# Side-chain swaps in a minibinder against a Spirosoma RiboL-PSP-HEPN domain-containing protein

Target, the RiboL-PSP-HEPN domain-containing protein from Spirosoma (possibly a single domain): MTFRDLRDAYLSLLEDSALAELLLETVDIPFHRRTYIRTIFASIEGSIWLMKQVCLVAEKSPDSPEMPVSEYLLLSETDYSLKSNGDVRQQAKFLPLTDNLQFVAKVLNYRHSAGINLGVGTKGWENFQEAIKIRNRITHPKSSDDYAITDTEMQLCIKVSHWFNDLTKTFLTRLLINAGLDSTNEQTV

Starting binder and initial reference: MIELFEAYMRRFRRLFDGIDSIEELAEFMLDALDYAERFRHFVFVDLNEFEPFFRSFIDRFRRRR

Backbone model:
Amino acid sequence: MTFRDLRDAYLSLLEDSALAELLLETVDIPFHRRTYIRTIFASIEGSIWLMKQVCLVAEKSPDSPEMPVSEYLLLSETDYSLKSNGDVRQQAKFLPLTDNLQFVAKVLNYRHSAGINLGVGTKGWENFQEAIKIRNRITHPKSSDDYAITDTEMQLCIKVSHWFNDLTKTFLTRLLINAGLDSTNEQTV
Amino acid sequence: MIELFEAYMRRFRRLFDGIDSIEELAEFMLDALDYAERFRHFVFVDLNEFEPFFRSFIDRFRRRR
């Protein structure tokens, strides 16, 4: 995985989210509401994956603390199992969305001083959990009524999108500050 | 409207061909997020302000190089 690959992946996630929001703001119909919700969660999950890749790429730095095998496997979304013939199989392993976000935030905070505060137990985190239920409902409905998104539910999902973007800005800003202090010391120029 | 957004995103993408570090990636991601938020704002407020903003953004980026 290269930095160019991560750039292109982030652009794709961002373009999709921005276009889904633009469509909804232009014409508010049920299809655009559901598309927005699906798209912002695909963006959140893709952004978490991208944060994991940043941690893996940064591990190659000579100044990085040693990474336990368990942390490496969770960041790489990899697991191993044993076949009946004794051969080792590598397979994908995925965490639930909330566990995944908590995990990657902890790694970023520990290894890169990212300053991410998820606010578990606060309104922002509660809104995130409620929005996940809405996404799950329209993915695994029990009736046709489950496809309908109320005005209140739309505003909640929009709030969650902004809440997650703010977390992303915090992470990225902290990375630049940490690196910028090393590379922009005015005494060395 | 959608076509305009996609055209500007393609021009924006070309500014970042040389990402070789986490710092450059982080800078790109912040700039991309800011650009997308401002583009949506201009679409609903005043499209005439967006082209000068985009030109200013490109100029700022080139000065950092």

All structures and binding outcomes described here are computed predictions, not measurements.

## Variant 1: D20N, E23K, M29L

Together, D20N, E23K and M29L are predicted to be damaging. In the reference, binder D20 grazes target F3, binder E23 rests against target A179, and binder M29 meets target Y10 and L172. Shorter leucine may fill that last site less well, but the variant cannot be placed reliably, leaving the cause open.

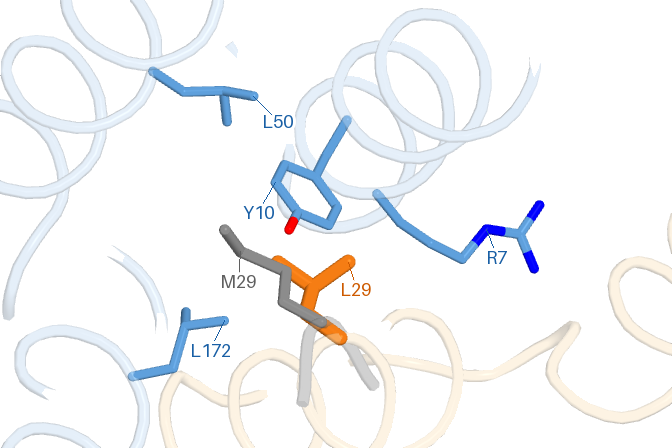
M29L near target Y10, L50 and L172, with the old side chain gray, the new one orange and target residues blue. These views use one predicted model apiece and draw its polar contacts as dashes; a bond that most other predictions lack is treated as absent in the text.

## Variant 2: D17N, R40Y

The prediction for D17N with R40Y is damaging. Binder D17 and R40 form salt bridges with target R7 and E21, respectively, which neutral replacements cannot do. With no dependable model of the new complex, that explanation is tentative.

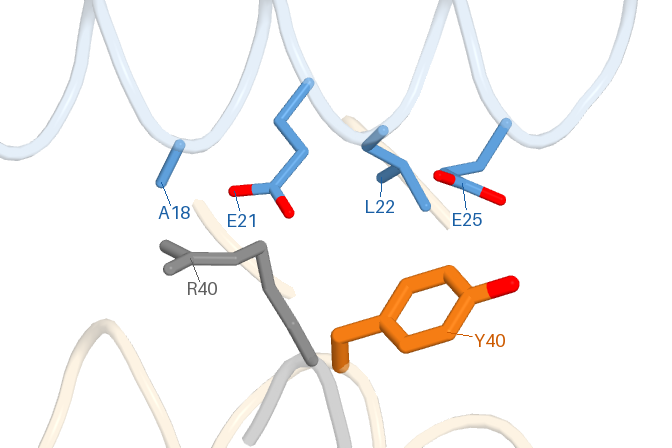
R40Y beside target A18, E21, L22 and E25.

## Variant 3: F16Y, I22L

F16Y and I22L are predicted to be strongly advantageous and enter the reference. Binder Y16 preserves a backbone hydrogen bond to target R7. Binder L22 stays against target F3 and trades target A58 for V54, so leucine's branching may suit this hydrophobic patch. Polar contacts also rearrange, with binder D17 losing its salt bridge to target R7. Neither swap can be credited alone.

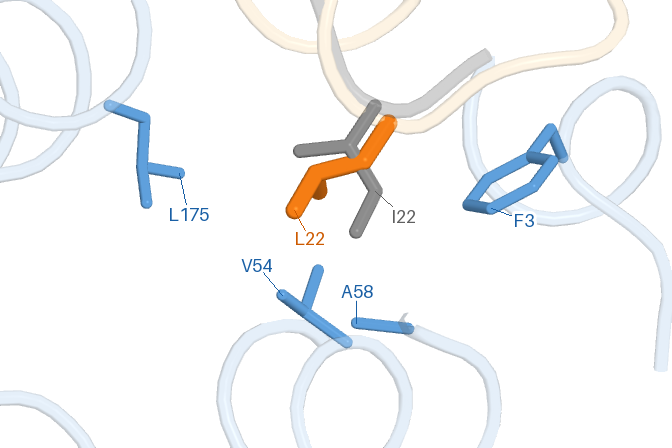
I22L among target F3, V54, A58 and L175.

## Variant 4: G18D, S21Y, E23F

Combining G18D, S21Y and E23F is predicted to be severely damaging. Binder loop residues G18 and S21 lightly brush the target's N-terminal helix, while binder E23 lies against target A179 and L181. Larger side chains could crowd these sites, although no trustworthy placement emerges to show it.

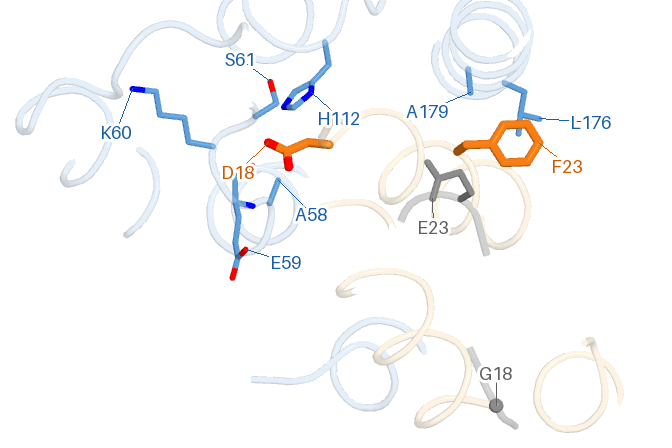
E23F and G18D, shown with target A58, H112, L176 and A179.

## Variant 5: I2F, F5H, F28W

I2F, F5H and F28W give a strongly damaging prediction. In the reference, binder I2 touches target L19, binder F5 covers target E15, A18 and L19, and binder F28 lies along target R7 and L11. The variant's position is uncertain, but added bulk or histidine's polarity could disturb these largely nonpolar contacts.

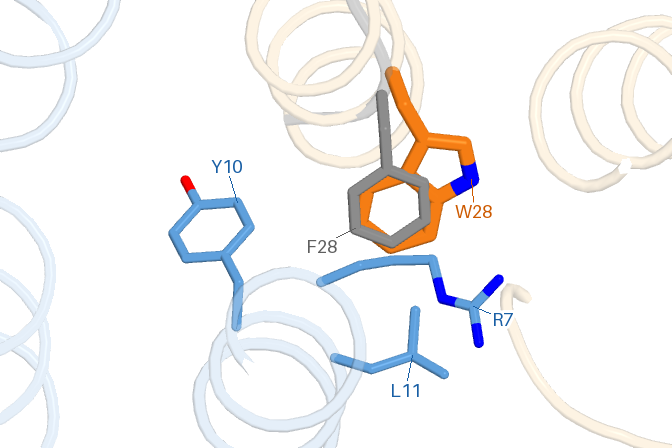
F28W next to target R7, Y10 and L11.

## Variant 6: F5M, F28Q, R40L

The set F5M, F28Q and R40L is predicted to be highly damaging. Binder M5 holds none of the ring's contacts, and binder Q28 replaces packing against target R7 and L11 with a hydrogen bond to R7. Binder L40 meets target A18 and E21 but gives up target L22 and the salt bridges to E21 and E25. Lost aromatic packing plausibly contributes.

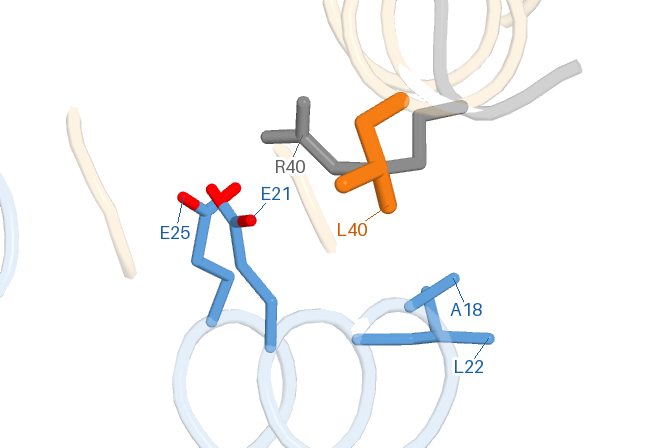
R40L facing target A18, E21, L22 and E25.

## Variant 7: I19V, D34N, F44K

I19V, D34N and F44K are predicted to be advantageous and are carried forward. Binder V19 keeps target F3 and R7, though a backbone hydrogen bond to target R4 goes. Binder N34 hydrogen-bonds to target K169, where aspartate made no lasting contact, and this may help. Binder K44 relinquishes phenylalanine's packing against target L22 and E25, which appears dispensable here.

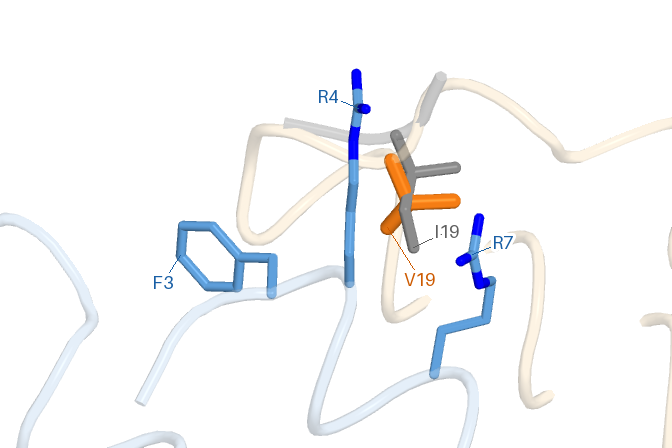
I19V beside target F3, R4 and R7.

## Variant 8: I2V, F5R, F54W

A severely damaging outcome is predicted for I2V, F5R and F54W. The binder repositions, and its smaller V2 lets go of target L19. Binder R5 gains a salt bridge to target E15 and a hydrogen bond to target S12 but abandons target A18, L19 and L22, suggesting that polar bonds poorly replace this hydrophobic cover. Binder position 54 remains outside the interface.

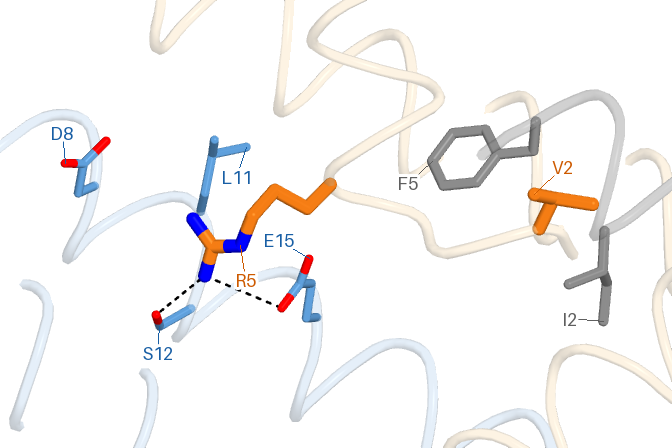
F5R and I2V near target D8, L11, S12 and E15, with the old binder superimposed on the new pose.

## Variant 9: D17P, F28Q

D17P with F28Q is predicted to be damaging. Binder P17 only skims target R4 and R7, losing a backbone hydrogen bond to R7. Binder Q28 again hydrogen-bonds to target R7 and leaves L11. The ring's broad face probably suits the arginine stem and leucine better, though proline may also strain the binder loop.

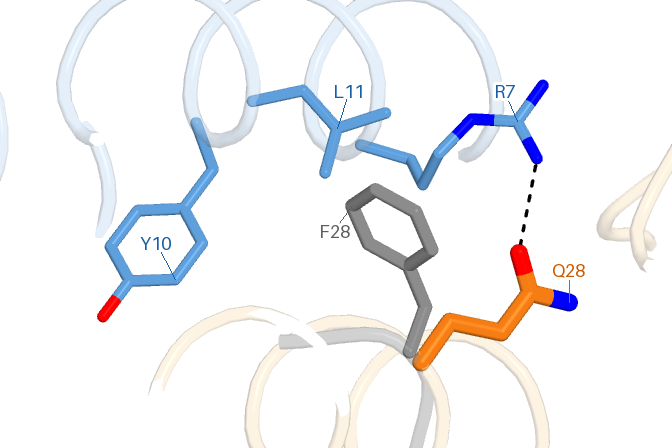
F28Q alongside target R7, Y10 and L11.

## Variant 10: I2Y, F5H, R13L

Jointly, I2Y, F5H and R13L are predicted to be very damaging. Binder Y2 retains target L19, but binder H5 merely grazes it, leaving little of phenylalanine's footprint. Binder L13 keeps target L11 and removes a like-charge approach to target R7, at the cost of a salt bridge to target D8. Either loss could contribute.

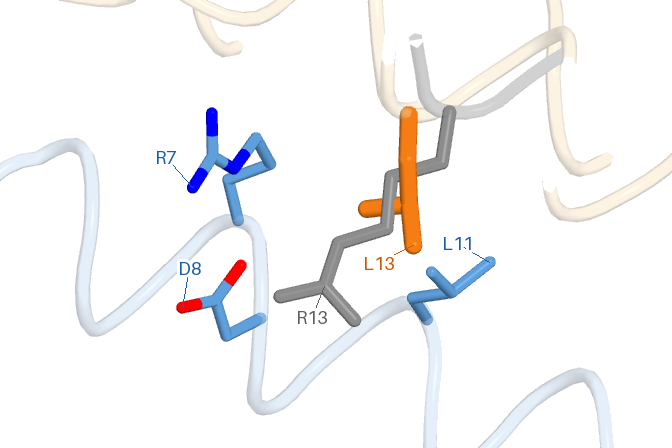
R13L near target R7, D8 and L11.

## Variant 11: R40I, V43A, R55Q

R40I, V43A and R55Q yield an advantageous prediction and join the reference. Binder I40 keeps target E21 and L22 and adds A18, while binder K44 takes over the salt bridge to E21. Binder A43 brushes target L22, and binder Q55 makes no persistent contact. Nonpolar packing with a neighbouring charge may suit this mixed surface. Leucine in variant 6 lacked both K44 and the target L22 contact, but its accompanying swaps prevent a direct comparison.

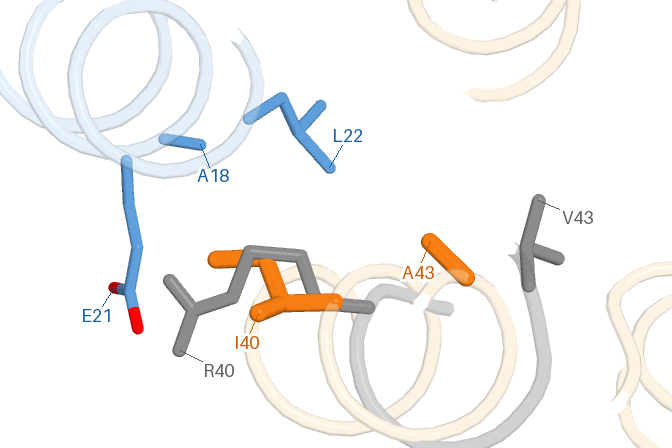
R40I and V43A against target A18, E21 and L22.

## Variant 12: G18N, E24D, R60E

G18N, E24D and R60E are predicted to be strongly damaging. Binder N18 only brushes target R4, binder D24 stays clear of the target, and binder E60 loses a faint contact with its tail. The binder shifts, and its M1, I2 and F5 lose target L22, L19 and E15, respectively. Local contacts hardly explain this, although the loop may need glycine's flexibility.

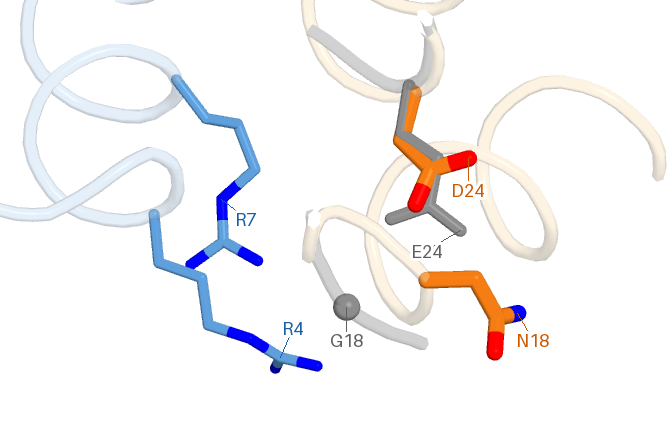
G18N and E24D, shown with target R4 and R7.

## Variant 13: M9K, F28Q, D31E

For M9K, F28Q and D31E, the predicted effect is severely damaging. Binder K9 adds a salt bridge to target E15, and binder E31 remains out of contact. Binder Q28 once more exchanges packing for a hydrogen bond to target R7, while binder F5 slips off target L19 and L22. The polar gains seem insufficient to offset this lost packing.

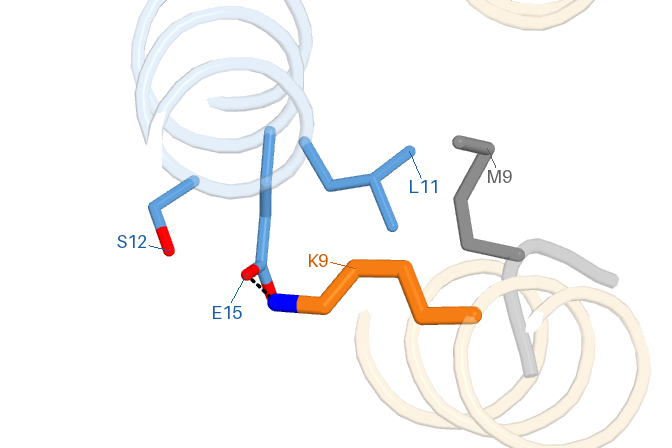
M9K near target L11, S12 and E15.

## Variant 14: F5I, V45R

The pair F5I and V45R is predicted to be damaging. Binder I5 holds target A18 and L19 but no longer reaches E15 or L22. Binder position 45 has no stable contact before or after, so the likelier cause is that isoleucine, though hydrophobic, spans less surface than the ring.

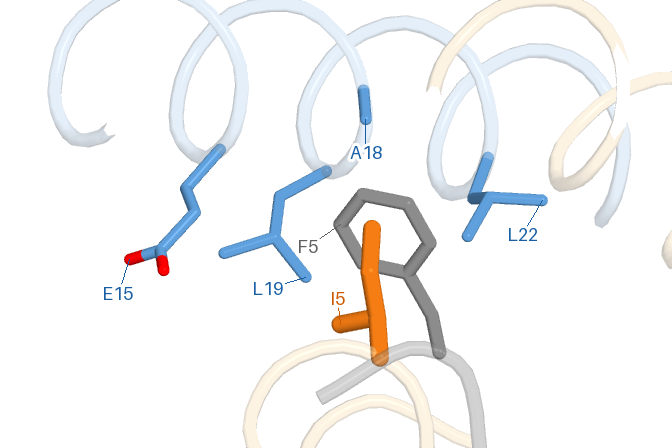
F5I against target E15, A18, L19 and L22.

## Variant 15: I2L, E6R

I2L and E6R are predicted to be tolerated, leaving the reference unchanged. Binder L2 keeps target L19 and adds L22, and binder R6 settles against L19, which glutamate only grazed. The extra packing brings no evident benefit. Earlier swaps at binder position 2 all accompanied loss of F5, so they say little about its own preferences.

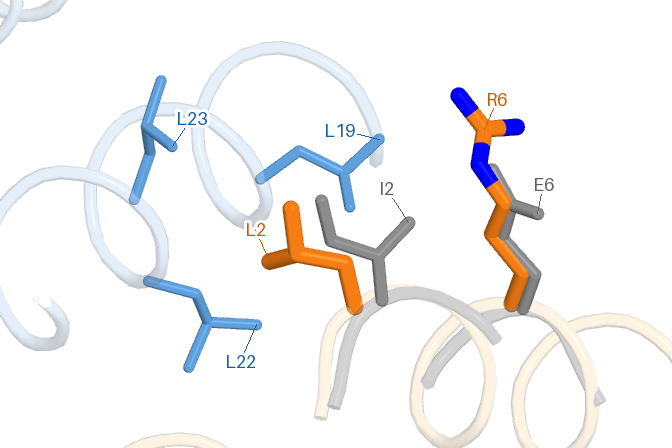
I2L and E6R beside target L19, L22 and L23.

## Variant 16: E23L, R60T

E23L with R60T is also predicted to be tolerated and is not carried forward. Binder L23 meets target A179 and L181 as glutamate did, suggesting that this contact needs no charge. Binder T60, like the arginine, only skims the target's tail.

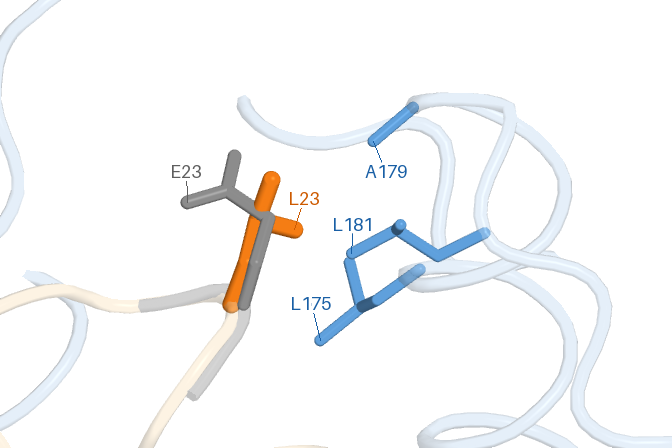
E23L near target L175, A179 and L181.

## Final design and target preferences

The best design is variant 11, predicted to be strongly advantageous over the start. It carries F16Y, I19V, I22L, D34N, R40I, V43A, F44K and R55Q.

Final sequence: MIELFEAYMRRFRRLYDGVDSLEELAEFMLDALNYAERFIHFAKVDLNEFEPFFQSFIDRFRRRR

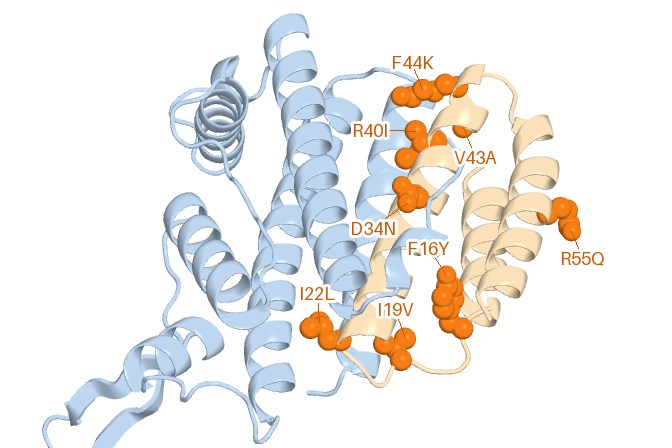
The final complex, with the target pale blue, the binder pale orange and side chains differing from the start as orange spheres.

The predictions favor broad hydrophobic coverage of the target's helices. Phenylalanine is preferred at binder position 5, over target E15, A18, L19 and L22, and at position 28, over target R7 and L11. Every variant replacing either ring is predicted to be damaging, though always alongside other swaps. Aliphatic binder residues supply further packing: V19, L22 and L25 around target F3, M29 and L30 at target L172, and I40 at target A18 and L22.

Polar groups appear best placed around this packing, with binder N34 and E37 at target K169, binder K44 at target E21 and E25, and binder R13 and D20 at target D8 and R4, respectively. Leucine is tolerated at binder positions 2 and 23. The predictions argue against trading the rings for hydrogen bonds or salt bridges and, less firmly, against replacing binder loop residues D17 and G18.